Our target is the protein component of ribonuclease P from Staphylococcus aureus, part of the enzyme that trims the 5′ ends of transfer RNA precursors. The site we are looking at is a patch of beta strands with neighbouring loops and helices.

Here is the target: MLLEKAYRIKKNADFQRIYKKGHSVANRQFVVYTCNNKEIDHFRLGISVSKKLGNAVLRNKIKRAIRENFKVHKSHILAKDIIVIARQPAKDMTTLQIQNSLEHVLKIAKVFNKKIK

And here is the starting binder, a nanobody of 125 residues: DVQLVESGGGLVQPGGSLRLSCAASGRTVSSYNMGWFRQAPGKEREFVVAIWRDGSTIDAVSLEGRFTISRDNAKNTVYLQINSLRPEDTAVYYCASSRSGSSGFFNKESYYKYWGQGTLVTVSS

Co-folded model of the target and the binder:
């Protein structure tokens, strides 16, 4: 099941606003920007994986892992604009390691619903 | 007892480059996350770039990679290299040192406990 288009940040202007006004946290593998958005009732996800990180196959593997993490946690993620940026150490990770790192950094970013156990 | 002293500001032409310095005392720069912020006239202080204890760096994406942080542990000093200067880069630049607990959002002022007095960079049109 794919993450719906309504859950994706598409416009460059939205990326620039979030980078400028958002709150950011990081772990070794990811940077996460979050920004409140009064016009949405569910999260929107943007993904940035630099060409310096690797070839298209590697970059797409990382992007898919990020999208799958958000799909799995879809109902547990607060209604915010969220950008995930992959850092260089992410290139050497297995899919499971990526999922664990994303869970960690997203908890630091405080984007999960408190009612979820 | 922690002091951060910025230097190297001044008047520069558009397209030029400038290196700012932040000399620290009372705290070892390699033992904390260190950052640079700037405040343009009439604007809020905004995040520019940070360096982590492990030497990795994160810059504000909106600044398009023109700002590079580095550090010299022997001199206990952090640097900000500014390239391709533009008139909108005119600001007071501040060095900052993180809280020991390292909680919160690193691009916000509340992440940092100690601040320098700032150094003014003016980019003439």
């Amino acid at each position: 099941m794919l993450l719906e288009k309504a859950y994706r940040i598409k416009k460059n202007a939205d990326f620039q606003r979030i980078y400028k006004k958002g709150h950011s946290v990081a772990n070794r593998q990811f940077v996460v920007y979050t920004c409140n958005n009064k016009e949405i009732d569910h999260f929107r996800l943007g993904i940035s994986v630099s060409k310096k990180l690797g070839n298209a196959v590697l970059r797409n593997k990382i992007k898919r892992a990020i999208r799958e993490n958000f799909k799995v946690h879809k109902s547990h993620i607060l209604a915010k604009d969220i950008i995930v940026i992959a850092r260089q150490p992410a290139k050497d990770m297995t899919t499971l390691q990526i999922q664990n790192s994303l869970e960690h950094v997203l908890k630091i970013a405080k984007v999960f619903n408190k009612k979820i156990k | 007892d922690v002091q951060l002293v910025e230097s190297g500001g001044g008047l520069v032409q558009p397209g030029g480059s400038l290196r700012l310095s932040c000399a620290a005392s009372g705290r070892t720069v390699s033992s904390y996350n260190m950052g640079w912020f700037r405040q343009a006239p009439g604007k809020e202080r905004e995040f520019v770039v940070a360096i982590w204890r492990d030497g990795s760096t994160i810059d504000a994406v909106s600044l398009e990679g023109r700002f590079t942080i580095s550090r010299d542990n022997a001199k206990n000093t952090v640097y900000l290299q500014i390239n391709s200067l533009r008139p909108e880069d005119t600001a007071v630049y501040y060095c900052a040192s993180s809280r020991s607990g390292s909680s919160g959002f690193f691009n916000k002022e509340s992440y940092y406990k100690y601040w320098g007095q700032g150094t003014l960079v003016t980019v003439s049109s």

Numbering runs sequentially along each chain and follows no antibody scheme. All structures and outcomes here are computed predictions, untested by experiment. Each variant is made from the running best and compared with it.

## Variant 1: Ile58Val

We begin in the binder's CDR2 with Ile58Val, which removes a methyl group. The starting design has no reliable placement on the target, so we cannot say what Ile58 touches. Predicted affinity is compromised. The variant cannot be placed reliably either, leaving no contacts to explain the result.

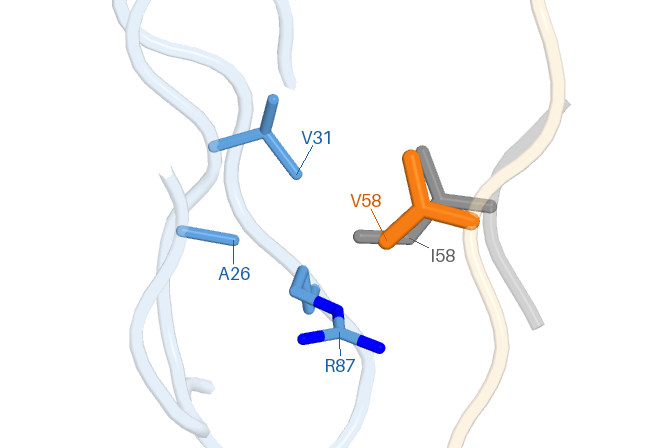
Ile58Val, with the old side chain in gray, the new one in orange, and target residues Ala26, Val31 and Arg87 in blue. Throughout, dashed lines are the polar contacts of just the one model drawn; the text follows the consensus of the predictions, so the two can differ.

## Variant 2: Thr57Ile, Ile58Pro, Asn107Ile, Lys108Arg

Next we have Thr57Ile and Ile58Pro in CDR2, with Asn107Ile and Lys108Arg in CDR3, all at positions without known partners. The binder's modelled hold on the target is weaker. Its placement remains uncertain, and we cannot single out any swap.

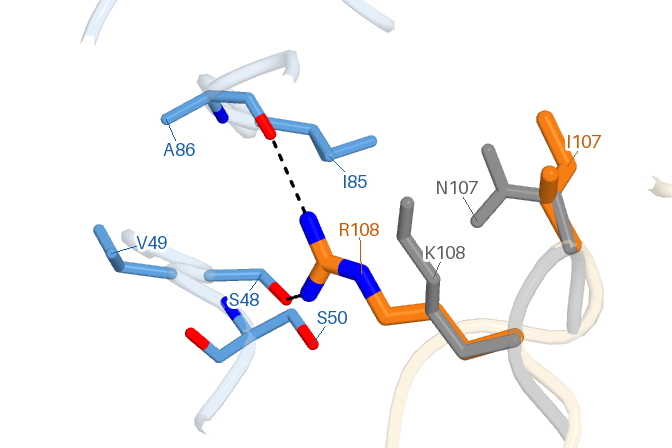
Lys108Arg and Asn107Ile, with the old binder laid onto the new pose, near target Ser48, Val49, Ser50, Ile85 and Ala86.

## Variant 3: Ser103Tyr

Ser103Tyr puts a large aromatic ring in CDR3, replacing a serine whose contacts are unknown. This variant is predicted to bind less tightly than the running best, which is still the starting design. Again, we have no trustworthy structure to tell us why.

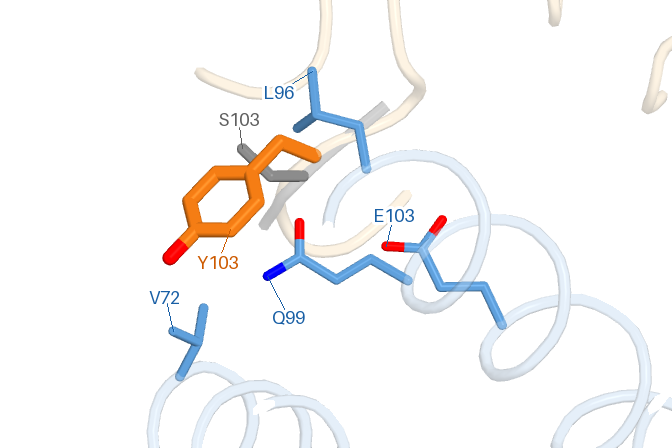
Ser103Tyr, with the old binder laid onto the new pose, near target Val72, Leu96, Gln99 and Glu103.

## Variant 4: Lys108Leu

Lys108Leu trades a positive CDR3 side chain, also without known partners, for a hydrophobic one. The predicted effect on affinity is beneficial, and we have a new running best.

The binder now takes up a credible position, with Leu108 against the target's His23. Leucine may suit the face of that ring, and shedding a positive charge may help against so basic a target.

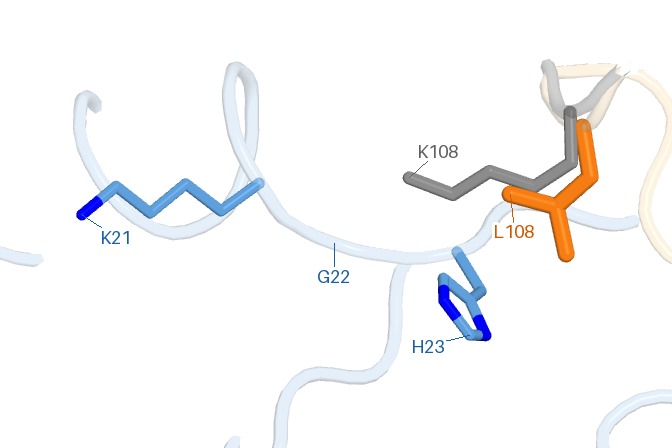
Lys108Leu beside target Lys21, Gly22 and His23.

## Variant 5: Leu108Val

Leu108Val shortens the side chain that rests on the target's His23. Computed affinity improves, so valine is carried forward. It packs against the same histidine. Perhaps the compact shape fits more comfortably, but the contacts alone do not explain the gain.

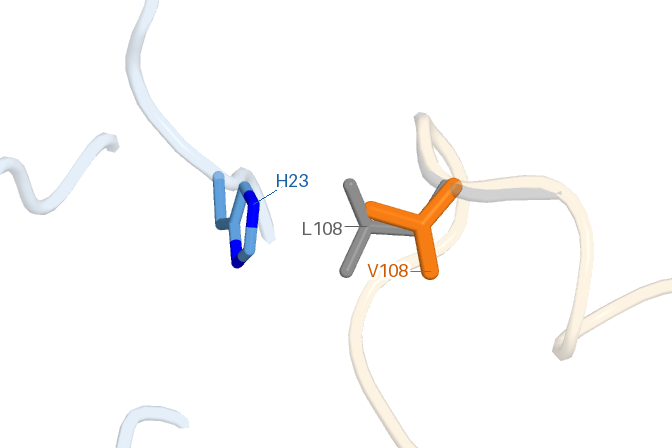
Leu108Val beside target His23.

## Variant 6: Ser103Tyr

Ser103Tyr returns in a new background, where the serine just grazes the target's Ile108. The binder's predicted hold is far weaker, and it no longer has a well-defined position. One reading is that a rigid, bulky ring cannot be accommodated here.

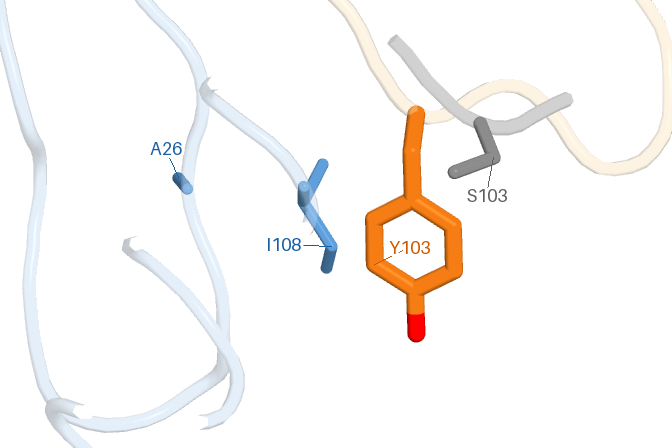
Ser103Tyr with target Ala26 and Ile108.

## Variant 7: Ser56Leu, Thr57Pro, Ile58Val, Phe106His

This variant combines Ser56Leu, Thr57Pro and Ile58Val in CDR2 with Phe106His in CDR3. Beforehand, Ser56 hydrogen-bonds to the target's Arg87, Thr57 brushes it, and Ile58 packs against it and target Val31. Phe106 lies along target Ser24, Val25, Ala26 and Val31, pairing backbone to backbone with Ser24. The variant is predicted to bind more tightly than the running best, and all four swaps stay.

Leu56 now lies against target Arg28 and Arg87, the backbone of Pro57 hydrogen-bonds to Arg87, and Val58 only skims the old partners. His106 keeps the backbone pairing and adds hydrogen bonds to target Ser24. Elsewhere, binder Trp52 gains contact with target Ala26, while binder Glu46 loses its salt bridge to target Lys20. Histidine plausibly suits the polar serine, but the credit belongs to the group.

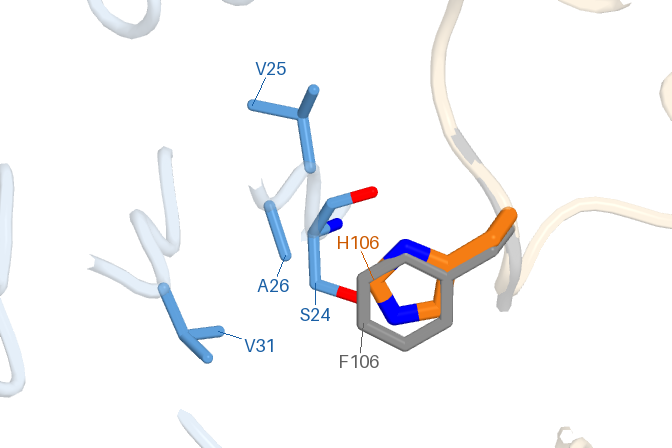
Phe106His with target Ser24, Val25, Ala26 and Val31.

## Variant 8: Trp52Phe

Trp52Phe shrinks the CDR2 ring that sits on the target's Ala26. The expected effect on affinity is favourable, and we keep the swap. Phe52 covers the same alanine, so the smaller ring seems sufficient, though the contacts do not reveal why it is preferred.

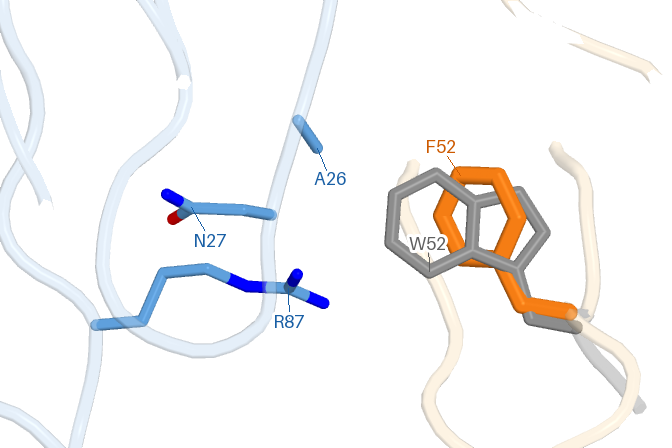
Trp52Phe with target Ala26, Asn27 and Arg87.

## Variant 9: Val108Tyr

Back in CDR3, Val108Tyr enlarges the residue packed against the target's His23. Predicted affinity is severely compromised.

Tyrosine keeps that packing and even adds a hydrogen bond to the histidine. However, binder Val61 loses its backbone hydrogen bond to target Tyr33, and binder Phe105 leaves target Ala109. The extra bulk probably buys a local contact at the expense of the wider fit.

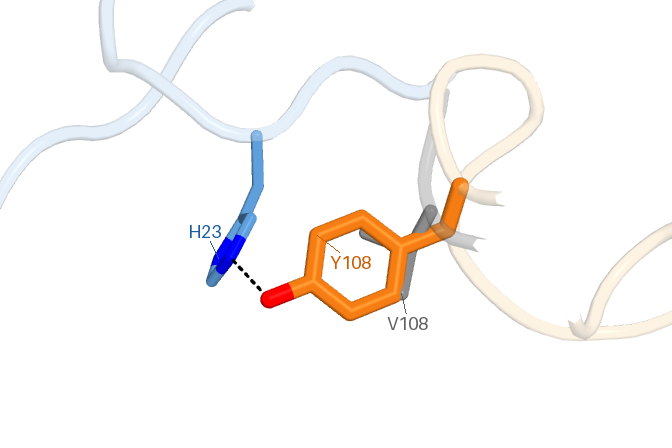
Val108Tyr beside target His23.

## Variant 10: Leu56Glu, Ser103Asp, Gly104Tyr, Asn107Asp

Here Leu56Glu in CDR2 joins Ser103Asp, Gly104Tyr and Asn107Asp in CDR3. Leu56 starts against target Arg28 and Arg87. Ser103 and Gly104 graze target Ile108, the glycine also brushing Ser24 and Val25. Asn107 hydrogen-bonds to target Gly22 and Ser24 and leans on His23. In this variant, the binder's computed hold is much weaker.

Glu56 hardly reaches target Arg87, and Asp103 only skims target Ala26 through Arg28. Tyr104 packs against target Ile108, while Asp107 bonds to target His23 and Ser24. Binder Phe105 trades target His23, Ser24 and Ala109 for Ala26. We cannot apportion blame, but notice that none of the new acids forms a salt bridge, despite the nearby arginines.

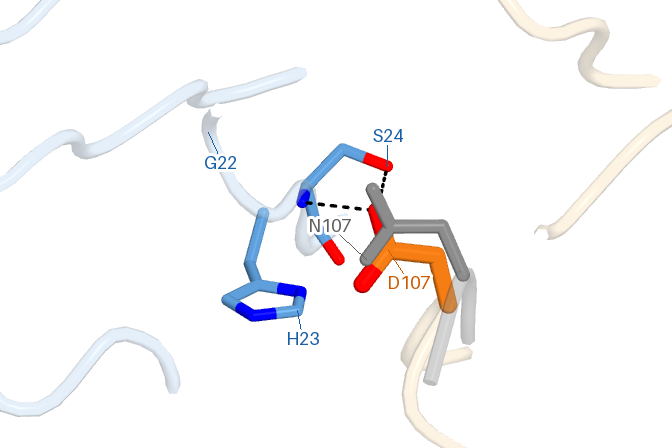
Asn107Asp with target Gly22, His23 and Ser24.

## Variant 11: Leu56Val

Leu56Val shortens the CDR2 side chain lying on the target's Arg28 and Arg87. We get a prediction of far looser binding than the running best. Valine makes only glancing contact with either arginine, which suggests that leucine's reach matters. Arginine has a long hydrocarbon stem that a nonpolar residue can pack against.

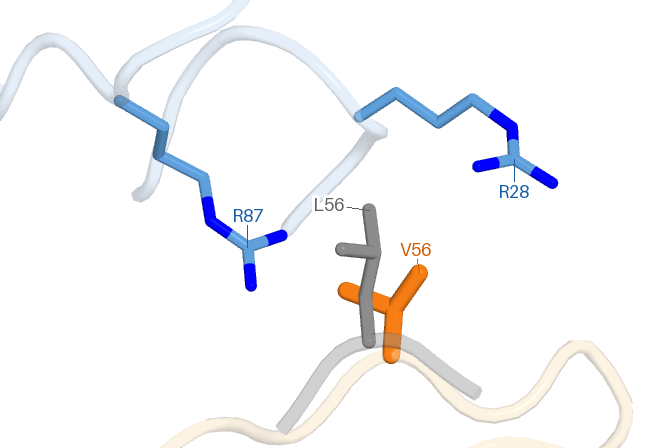
Leu56Val with target Arg28 and Arg87.

## Variant 12: Ser103Leu

Ser103Leu replaces the CDR3 serine that lightly touches the target's Ile108. The modelled effect on affinity is beneficial, and this becomes the running best.

Leu103 packs against target Asn27 and Ile108, although binder Phe105 gives up contact with target Ser24. Leucine seems to fill space that serine leaves empty, with a more adaptable shape than tyrosine.

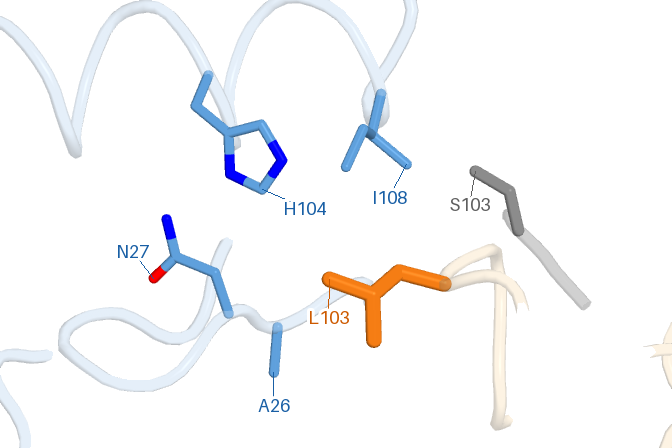
Ser103Leu with target Ala26, Asn27, His104 and Ile108.

## Variant 13: Val58Ile, Leu103Phe, Gly104Tyr, Phe105Leu

Now take Val58Ile in CDR2 with Leu103Phe, Gly104Tyr and Phe105Leu in CDR3. Val58 rests on target Val31, Leu103 on target Asn27 and Ile108, and Phe105 on target His23, Val25, Ala109 and Lys110. Gly104 brushes target Ser24, Val25 and Ile108. Computed affinity is badly compromised.

Ile58 retains target Val31 and Tyr104 meets target Ile108, but Phe103 merely grazes target Ala26, and Leu105 target Val25. Binder Phe52 picks up target Arg87, while binder His106 loses its backbone pairing with target Ser24. Together, the swaps appear to unseat CDR3.

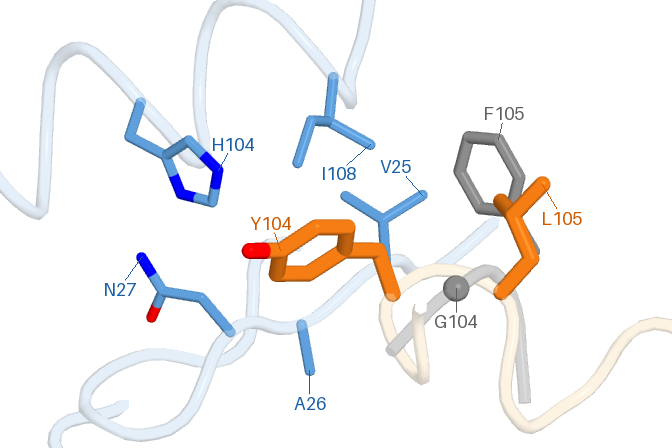
Phe105Leu and Gly104Tyr, with the old binder laid onto the new pose, near target Val25, Ala26, Asn27, His104 and Ile108.

## Variant 14: Leu56Pro

Leu56Pro replaces the CDR2 leucine, which at this point packs against the target's Arg28. The binder's expected hold is far weaker, and its placement becomes uncertain. Proline lacks leucine's reach and, next to Pro57, may also force the loop into an unsuitable shape.

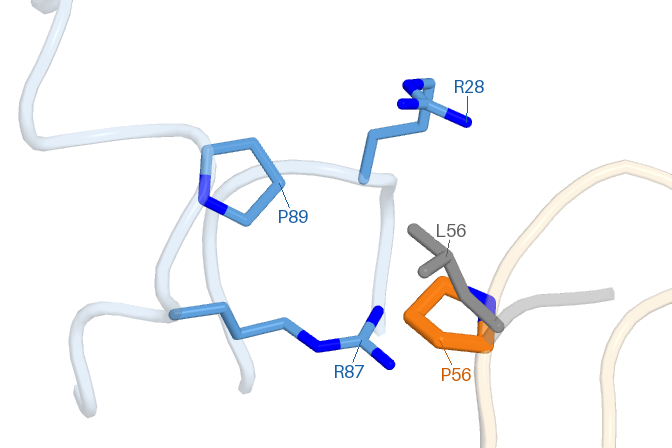
Leu56Pro, with the variant laid onto the earlier design's pose, near target Arg28, Arg87 and Pro89.

## Variant 15: Asp59Asn

Asp59Asn neutralises a CDR2 residue in faint contact with the target's Tyr33. The variant is predicted to bind less tightly than the running best. Asparagine makes the same faint contact, so packing offers no explanation. Longer-range attraction to the basic target is one possibility.

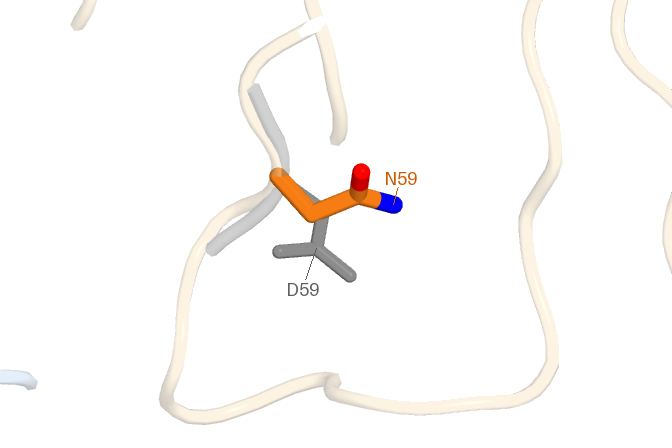
Asp59Asn, with no target residue close enough to be drawn.

## Variant 16: Phe105Val

Phe105Val removes the CDR3 ring that spans the target's His23, Val25, Ala109 and Lys110. The predicted effect on affinity is strongly detrimental.

Val105 settles on target Val25 and Ile108, and the binder shifts. Its Phe52 moves from target Ala26 to Arg28, and its Val58 from target Val31 to Arg87. Leu56 gains target Pro89, while Leu103 loses target Asn27. The broad ring probably anchors the binder's orientation.

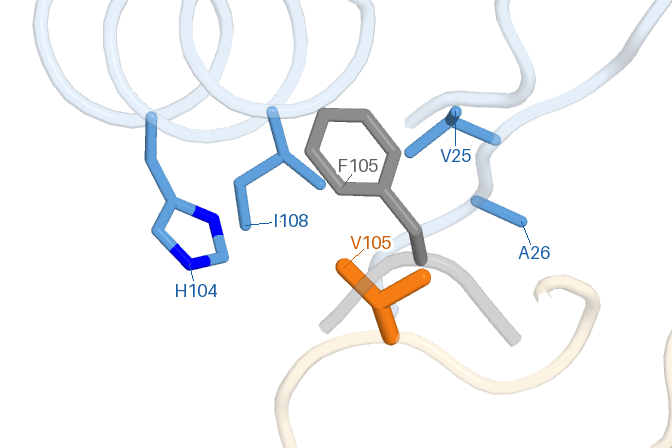
Phe105Val, with the old binder laid onto the new pose, near target Val25, Ala26, His104 and Ile108.

## Variant 17: Asp54Met, Pro57Ala, Phe105His, Asn107Asp

This variant pairs Asp54Met and Pro57Ala in CDR2 with Phe105His and Asn107Asp in CDR3. Asp54 forms a salt bridge with target Arg28, and the Pro57 backbone bonds to target Arg87. Phe105 spans the patch we just discussed, and Asn107 bonds to target Gly22 and Ser24. Modelled affinity is heavily compromised.

No dependable structure emerges. Losing the salt bridge, loosening CDR2 or making CDR3 more polar could each contribute.

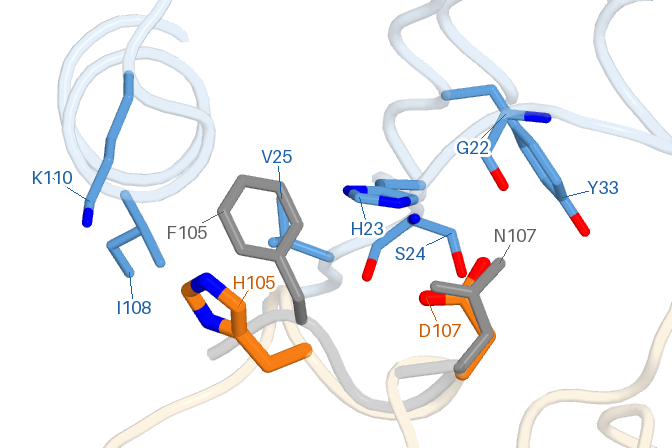
Phe105His and Asn107Asp, with the variant laid onto the earlier design's pose, near target Gly22, His23, Ser24, Val25, Tyr33, Ile108 and Lys110.

## What this target wants

The best design overall is variant 12, predicted to bind far better than the start and with a confidently modelled interface. It carries Trp52Phe, Ser56Leu, Thr57Pro, Ile58Val, Ser103Leu, Phe106His and Lys108Val.

Here is its sequence: DVQLVESGGGLVQPGGSLRLSCAASGRTVSSYNMGWFRQAPGKEREFVVAIFRDGLPVDAVSLEGRFTISRDNAKNTVYLQINSLRPEDTAVYYCASSRSGSLGFHNVESYYKYWGQGTLVTVSS

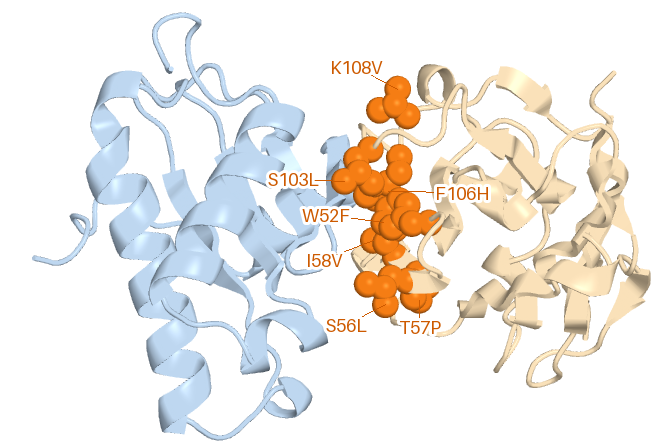
The whole final complex, with the target in pale blue, the binder in pale orange, and side chains that differ from the start as orange spheres.

The predictions favor a CDR3 lying closely along the target strand around Ser24. Binder His106 and Asn107 supply the hydrogen bonds, though neither is tested alone. Around them, the preference is for nonpolar side chains of particular sizes: leucine at 103 against target Asn27 and Ile108, phenylalanine at 105 bridging strand and helix, and a compact valine at 108 on target His23.

In CDR2, they favor phenylalanine at 52 over target Ala26, leucine at 56 reaching target Arg28, and aspartate over asparagine at 59. The model also has binder Asp54 pairing with target Arg28, the Pro57 backbone with target Arg87, and Val58 with target Val31. From the framework, Val61 contacts target Tyr19 and Tyr33.

The predictions argue against tyrosine at binder positions 103 and 108, valine or proline at 56, and shrinking the ring at 105 to valine. Tyrosine at 104 and added acids look doubtful too, although we see them only in combinations. Above all, the predictions favor side chains that fill their own space while leaving the rest of the interface in place.